Interviewer: What surface of the target does this binder cover?

Designer: The target is a CMP/dCMP-type deaminase domain-containing protein from an unclassified Frigoribacterium. The binder, a nanobody, covers one side of its N-terminal helix and a neighboring loop and strand, where hydrophobic side chains lie among acidic ones. Every structure and binding outcome here is a prediction from modeling, not a measurement.

Interviewer: The target sequence is: MTERDDTFTALTYERAQQNVDEGGKPFACLLVRDGEIVAEATNHVAQTGDPTAHAEILAIRLAAEQGITDLRGIDAYVTAYPCPMCLGALYYAQPDRVVYAVSREQEGEHYEDGNRLMTLGTFYDEYAKPIDERTLRSEHGHAEDATAPFADWTARHAS

The starting nanobody is: QVQLVESGGGLVQAGGSLRLSCAASGYTDSILIMGWYRQAPGKERELVAGIIIPRDFTYYADSVKGRFTISRDNAKNTVYLQMNSLKPEDTAVYYCAAFDEKSLSEAYWGQGTQVTVSS

Folding the sequences together gives this model.
Amino acid sequence: MTERDDTFTALTYERAQQNVDEGGKPFACLLVRDGEIVAEATNHVAQTGDPTAHAEILAIRLAAEQGITDLRGIDAYVTAYPCPMCLGALYYAQPDRVVYAVSREQEGEHYEDGNRLMTLGTFYDEYAKPIDERTLRSEHGHAEDATAPFADWTARHAS
Amino acid sequence: QVQLVESGGGLVQAGGSLRLSCAASGYTDSILIMGWYRQAPGKERELVAGIIIPRDFTYYADSVKGRFTISRDNAKNTVYLQMNSLKPEDTAVYYCAAFDEKSLSEAYWGQGTQVTVSS
């Protein structure tokens, strides 16, 4: 392990505190390859009003702008264990691992976040529900041949 | 390009105190982190404490939290480790480390200073 992980964890926490001092939410993400930061970001939801401007999302996007569109060989250091949105983004980005400074329980002892549909304490439970039991109402629409674009994509990209 | 010189080690009885110093010289403008590590005989080197520059954000290993304090004198590029309530298990060679912001994977290391805590 873990001296390198302790260092990057401390840096991630320091970046989050710096963001708080500047009016932002207490979250940061560092993307690290071979002991070097290749991209980093802080949560900018408060600064921009963009509800998706989480540190992990912004860091992944910044890496992509630099030509790093696949995070294999990269560790993601994050302030707190990711919310469901960011965890999903990390699954698409495929880092080697996620290293988090605080657990959701520890975070919840000091910080509250959420909206009318879910809160910090409920968002993983919300995502685990069957579609028809979620607070966010979802409806299955009907359209003839709605699967055609999927079949077309597959046909064009068959090996 | 960065030289680190430690001082302040020595022999002390359990419950005692020591203060270590580490002076950095050379190209220090891009040093992001300075810290203290220690290595006891037959063990791997381990983190003791670190300080993130320039805001002096500090962090500690669990084994020393509440007993050790890291601090920095910005004017002199010197980092200190105040070690209180010393225990025999704190006996080790203490190394100062500096990490450049452009190459965090490799540190500059001092030569080390022996700290021995007798029971």

How do they meet?

Designer: Numbering runs sequentially along each chain, without an antibody scheme. Of the binder's three variable loops, CDR1 rests on target Leu11, CDR2 follows the helix from target Ala10 to Asp21, and CDR3 reaches target Phe8 and Gly35 through Ile37. The framework meets target Glu3 and Asp6.

Interviewer: After Phe57Tyr and Leu104Gln in the binder, does binding go down?

Designer: Yes, predicted binding drops sharply. Originally, Phe57 in CDR2 lies against target Tyr13 and Glu14, and Leu104 in CDR3 against target Phe8 and Ile37. The variant has no reliable placement. Polar glutamine may suit that hydrophobic patch poorly, but the two changes cannot be separated.

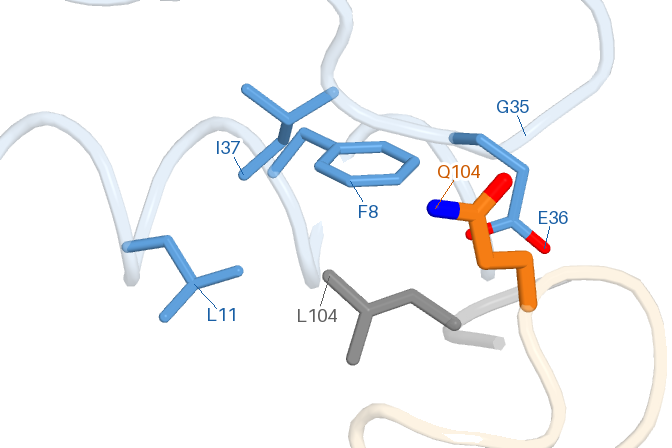
Leu104Gln overlaid on the earlier pose near target Phe8 and Ile37, with the old side chain gray, the new one orange and target residues blue. In every panel, a dashed line is a polar contact in that particular model; the text goes by what most predictions agree on, which may be fewer bonds.

Interviewer: Could Ile52Tyr weaken the interaction?

Designer: Yes, it is expected to weaken it greatly. Ile52 in CDR2 nestles among target Ala10, Leu11 and Glu14. With tyrosine, no convincing bound arrangement emerges, perhaps because the ring is too large for that space. The starting design stays.

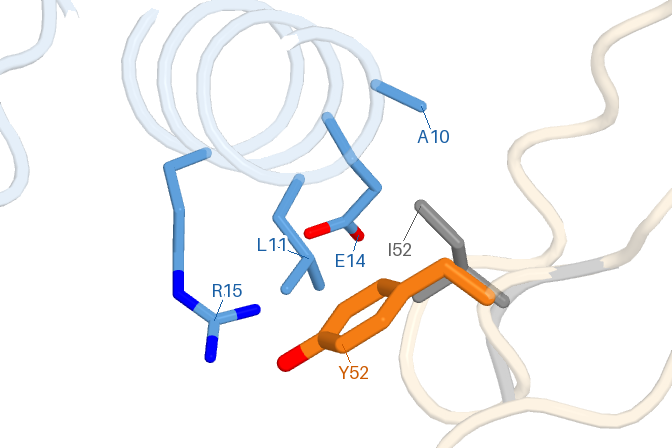
Ile52Tyr overlaid on the earlier pose, beside target Ala10, Leu11 and Glu14.

Interviewer: Does Phe99Arg improve complementarity at the interface?

Designer: Yes, predicted binding improves. Phe99 in CDR3 has no lasting target contact, whereas arginine rests against target Thr7 and hydrogen-bonds to it. Its reach and polar tip probably explain the gain. Elsewhere, binder Phe57 picks up target Gln17 and binder Trp109 meets target Glu3, although binder Arg55 loses its salt bridge to target Glu14 and binder Ser103 its hydrogen bond to target Glu36. This becomes the best design so far.

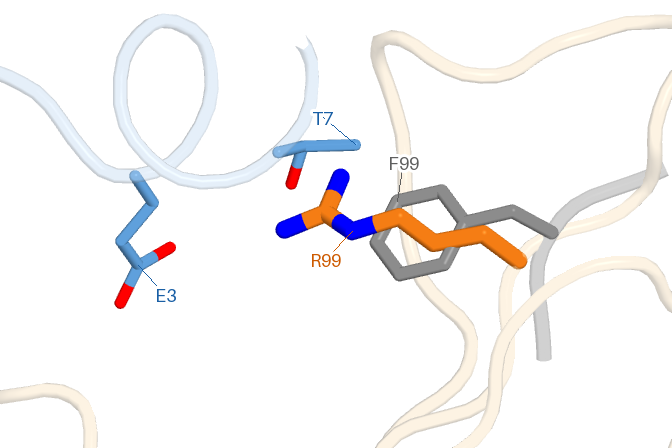
Phe99Arg with target Glu3 and Thr7.

Interviewer: Describe the binding consequence of Ile52Lys with Phe57Tyr.

Designer: A steep predicted decline. Ile52 and Phe57 together cover the helix from target Ala10 to Gln17, and the variant cannot be placed with confidence. Burying lysine's charge beside target Leu11 could be costly even with target Glu14 nearby, though the tyrosine may contribute.

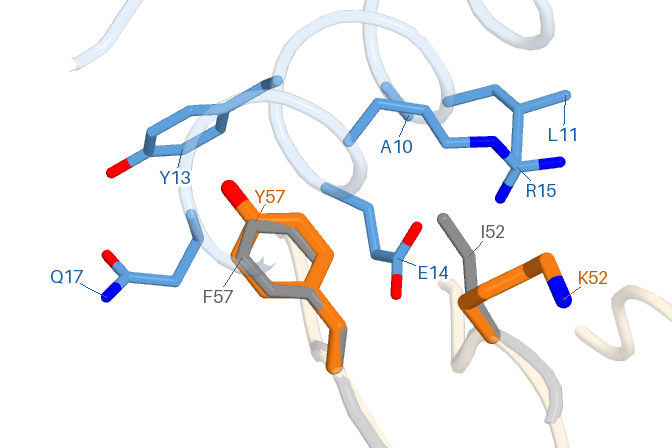
Ile52Lys and Phe57Tyr overlaid on the earlier pose, along target Leu11, Tyr13 and Glu14.

Interviewer: Would Leu32Lys with Ser103Arg be a step backward?

Designer: No, a predicted step forward, and both changes carry on. The contacts do not readily explain it. In CDR1, Lys32 gives up leucine's contact with target Leu11 and sits near target Arg15, a like charge. In CDR3, Arg103 only grazes target Glu36, as serine does. Binder Leu104 gains contact with target Leu11, which may compensate.

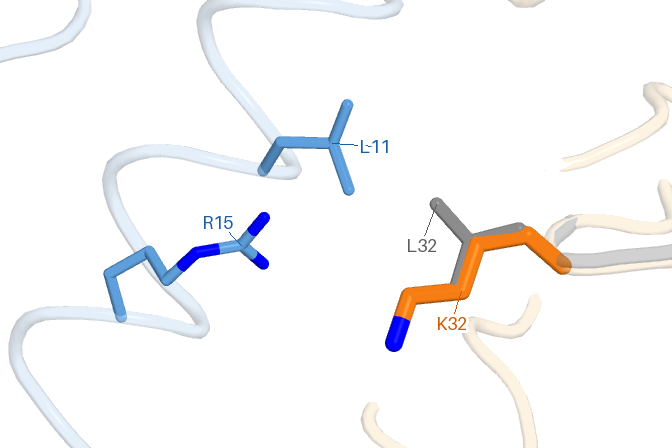
Leu32Lys with target Leu11 and Arg15.

Interviewer: After Ser105His, does binding go down?

Designer: Yes, it goes down in the prediction, so serine stays. Either residue at this CDR3 position leans on target Gly35, leaving the cause unclear. Histidine may be awkwardly bulky so close to the target's loop.

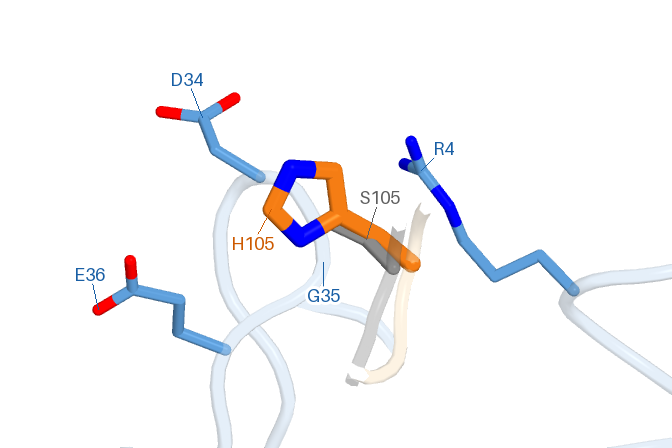
Ser105His with target Arg4, Gly35 and Glu36.

Interviewer: Could Phe57Tyr with Leu104Ile weaken the interaction?

Designer: Yes, the model has it much weaker. Tyr57 keeps phenylalanine's neighbors, and Ile104 retains target Phe8 and Leu11 while adding target Thr7. Binder Arg99 trades its hydrogen bond to target Thr7 for a salt bridge with target Glu3. Isoleucine's different branching might disturb that corner, but the added tyrosine hydroxyl could also matter.

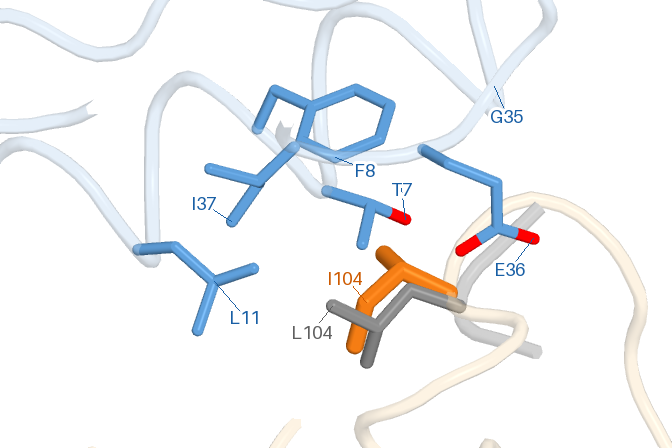
Leu104Ile with target Thr7, Phe8 and Leu11.

Interviewer: Do Asp100Glu and Ser105Gly improve the fit to the target?

Designer: Yes, modeled binding improves, making this the best design so far. Where Ser105 simply rests on target Gly35, Gly105 uses its backbone to hydrogen-bond with target Arg4 and the backbone of target Gly35. Binder Glu106 also gains a salt bridge to target Arg4. Glycine's flexibility and lack of a side chain may let CDR3 settle closer. Binder position 100 has no steady contact before or after, but could help by shaping the loop.

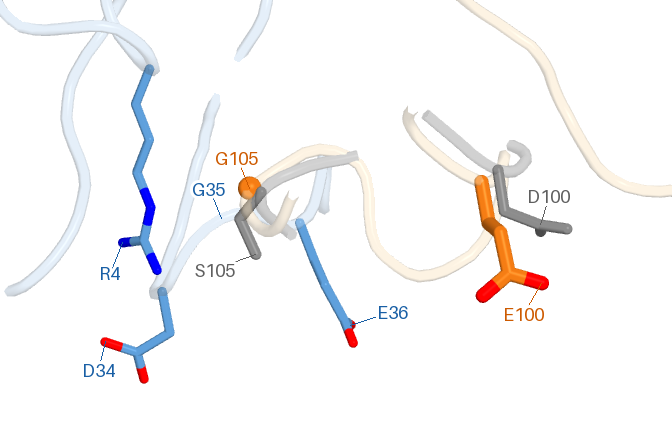
Ser105Gly and Asp100Glu with target Arg4 and Gly35.

Interviewer: In brief, what is the consequence of Ile33Leu with Ile52Thr?

Designer: A large decline in computed binding. Ile33 in CDR1 and Ile52 both press on target Leu11, and the variant finds no dependable pose. Leucine alters the shape, while threonine is smaller and more polar, so either could loosen that hydrophobic cluster.

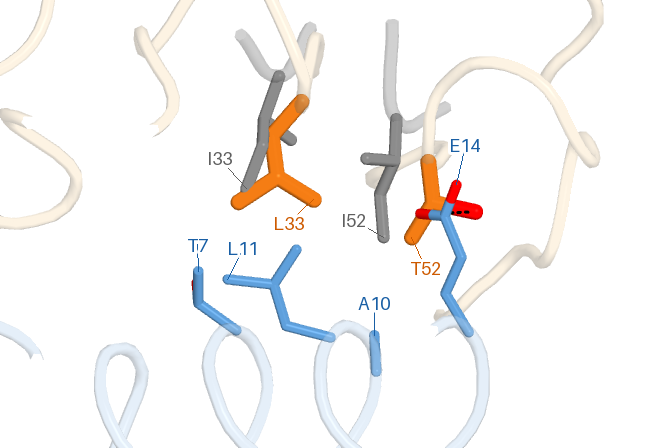
Ile52Thr and Ile33Leu with target Ala10, Leu11 and Glu14.

Interviewer: Would Arg55Lys with Gly105Pro set this binder back?

Designer: Yes, predicted binding worsens greatly. Arg55 in CDR2 forms a salt bridge with target Asp21 and lies along target Gln18, whereas the shorter lysine merely brushes that glutamine. Pro105 touches target Arg4 and Gly35 without glycine's hydrogen bonds, and binder Glu106 loses its salt bridge. Proline is rigid and lacks a backbone amide hydrogen, which plausibly explains the losses at that end.

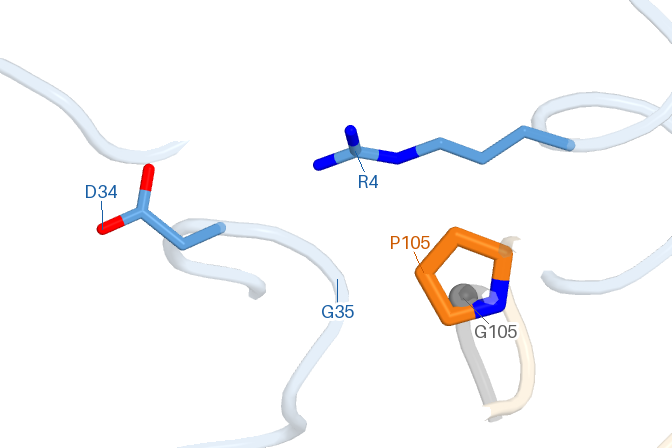
Gly105Pro with target Arg4, Asp34 and Gly35.

Interviewer: Does binding fall after Tyr59Ile?

Designer: Yes, it is predicted to fall a long way. Tyr59 in CDR2 covers target Ala10, and with isoleucine the binder's position becomes uncertain. Alanine's tiny side chain may leave a flat area that a broad ring covers better than a short, branched chain.

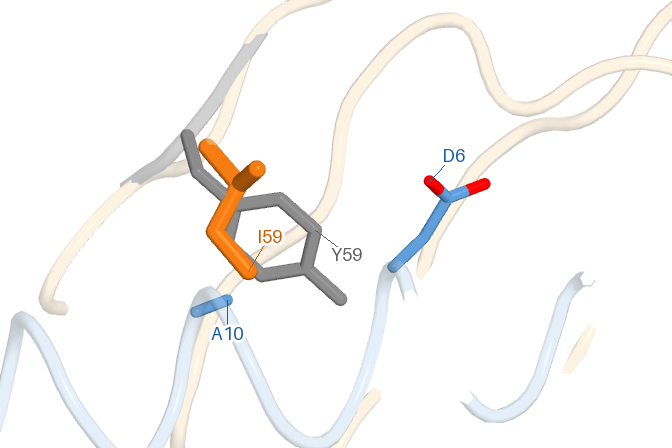
Tyr59Ile overlaid on the earlier pose, near target Asp6 and Ala10.

Interviewer: Could Arg55His weaken the interaction?

Designer: Yes, it is expected to weaken it severely. Histidine hydrogen-bonds to target Glu14 and Asp21, but arginine's salt bridge is gone and the binder shifts. Despite some new contacts, binder Arg45 loses its salt bridge to target Glu3, binder Leu47 leaves target Asp6, and binder Arg99 loses its bond to target Thr7. A shorter, mostly neutral residue seems to gain local contacts at the expense of distant ones.

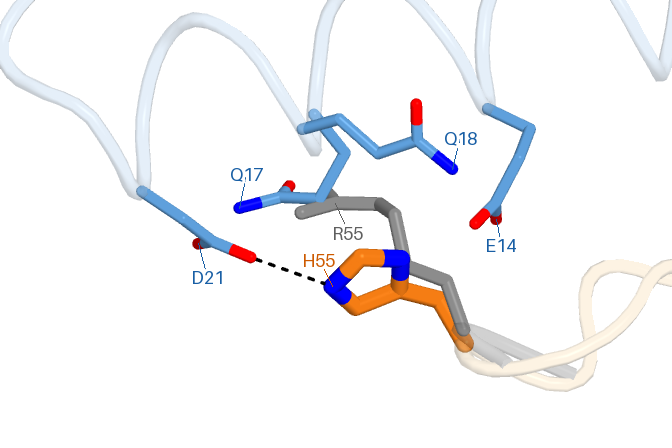
Arg55His with target Glu14, Gln18 and Asp21, the old binder overlaid on the new pose.

Interviewer: Does Leu104Val improve complementarity?

Designer: No, modeled binding worsens. Both side chains touch target Phe8 and Leu11, so the partners alone do not explain it. Valine is one carbon shorter and branches nearer the backbone, and may fill the space less snugly.

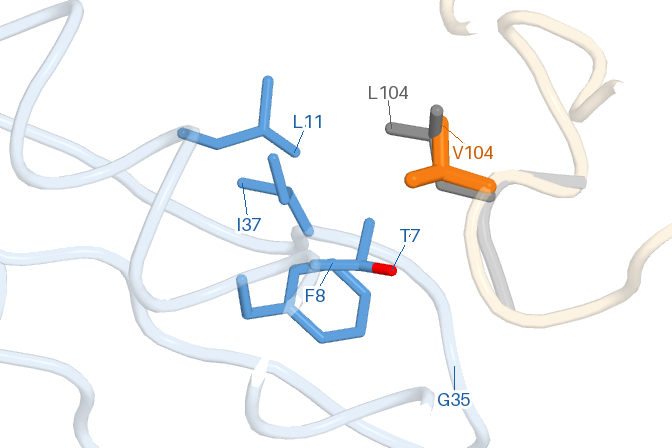
Leu104Val with target Phe8, Leu11 and Ile37.

Interviewer: How would you sum up Tyr59Ile with Leu104Trp?

Designer: A major predicted decline. Tyr59 covers target Ala10 and Leu104 meets target Phe8 and Leu11, but their replacements yield no trustworthy pose. Tryptophan may crowd its site, yet Tyr59Ile alone already fares very poorly, so this says little about tryptophan itself.

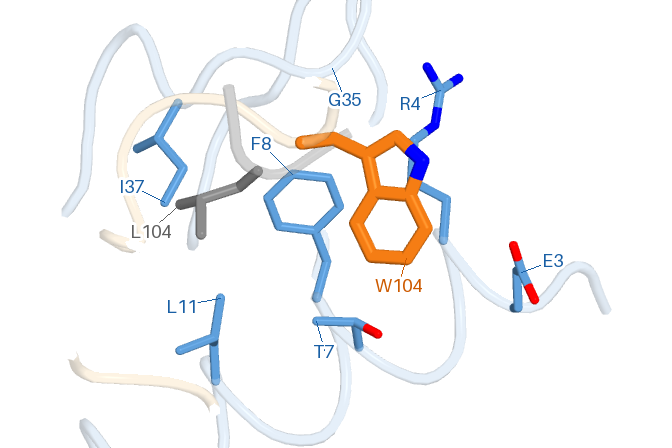
Leu104Trp with target Thr7, Phe8 and Leu11.

Interviewer: Would Arg99Tyr be a step backward?

Designer: Yes, a big one in predicted binding. Tyrosine only skims target Glu3 and Thr7, without arginine's hydrogen bond. Binder Ile33 gains contact with target Thr7, but the salt bridge from binder Glu106 to target Arg4 disappears. As with phenylalanine, a stiff ring seems less able than arginine to engage the threonine.

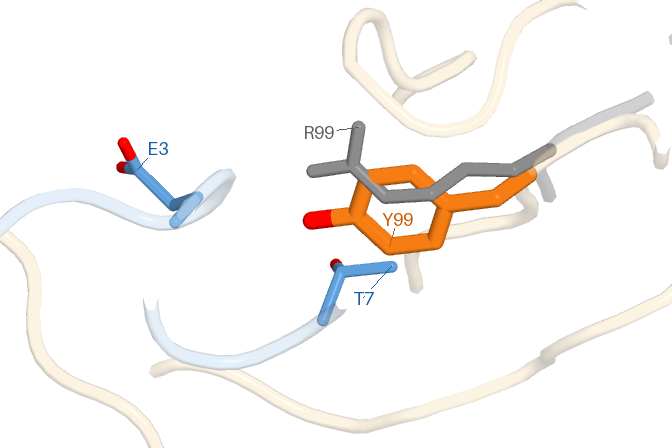
Arg99Tyr with target Glu3 and Thr7.

Interviewer: After Phe57Arg and Leu104Met, does binding go down?

Designer: Yes, computed binding falls steeply, and no clear bound pose remains. Arginine removes the ring lying against target Tyr13, Glu14 and Gln17, while methionine puts a more flexible chain where leucine meets target Phe8 and Leu11. Either could spoil the fit.

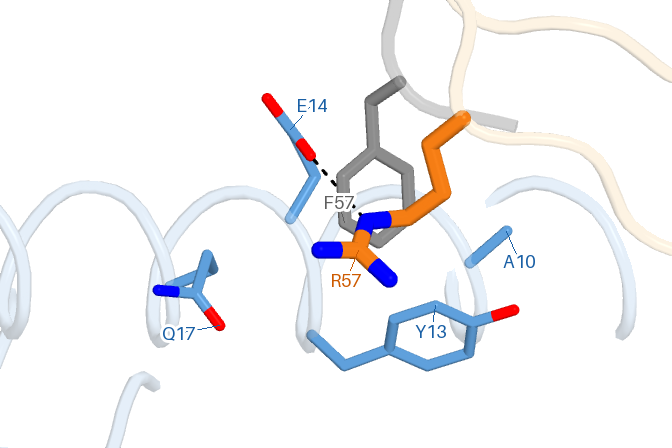
Phe57Arg with target Tyr13, Glu14 and Gln17.

Interviewer: Which design comes out best overall?

Designer: The one carrying Leu32Lys, Phe99Arg, Asp100Glu, Ser103Arg and Ser105Gly. It is predicted to bind far better than the starting nanobody, with moderate confidence in the modeled interface.

Its sequence is: QVQLVESGGGLVQAGGSLRLSCAASGYTDSIKIMGWYRQAPGKERELVAGIIIPRDFTYYADSVKGRFTISRDNAKNTVYLQMNSLKPEDTAVYYCAAREEKRLGEAYWGQGTQVTVSS

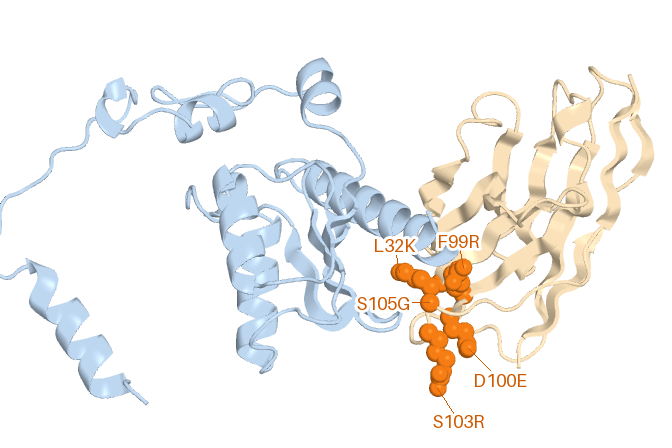
The whole final complex, with the target pale blue, the binder pale orange and side chains that differ from the start as orange spheres.

Interviewer: What does this target want from a binder?

Designer: The predictions favor a closely fitted hydrophobic center: binder Ile33, Ile52 and Leu104 around target Leu11, with the rings of binder Phe57 and Tyr59 over target Tyr13 and Ala10. Single changes support keeping Ile52, Tyr59 and Leu104, while the case for Ile33 and Phe57 rests on paired changes.

Around that center, they favor long, charged side chains: binder Arg55 for target Asp21, binder Arg99 for target Thr7, binder Glu106 for target Arg4, and framework Arg45 for target Glu3. Glycine at binder position 105 appears to suit backbone bonding with the target's loop, although it arrives together with Glu100.

In the binder, the predictions argue against a bulky ring at 52, shorter side chains at 55, 59 or 104, aromatic rings at 99 and histidine at 105. Less directly, they also disfavor polar residues at 52 and proline at 105.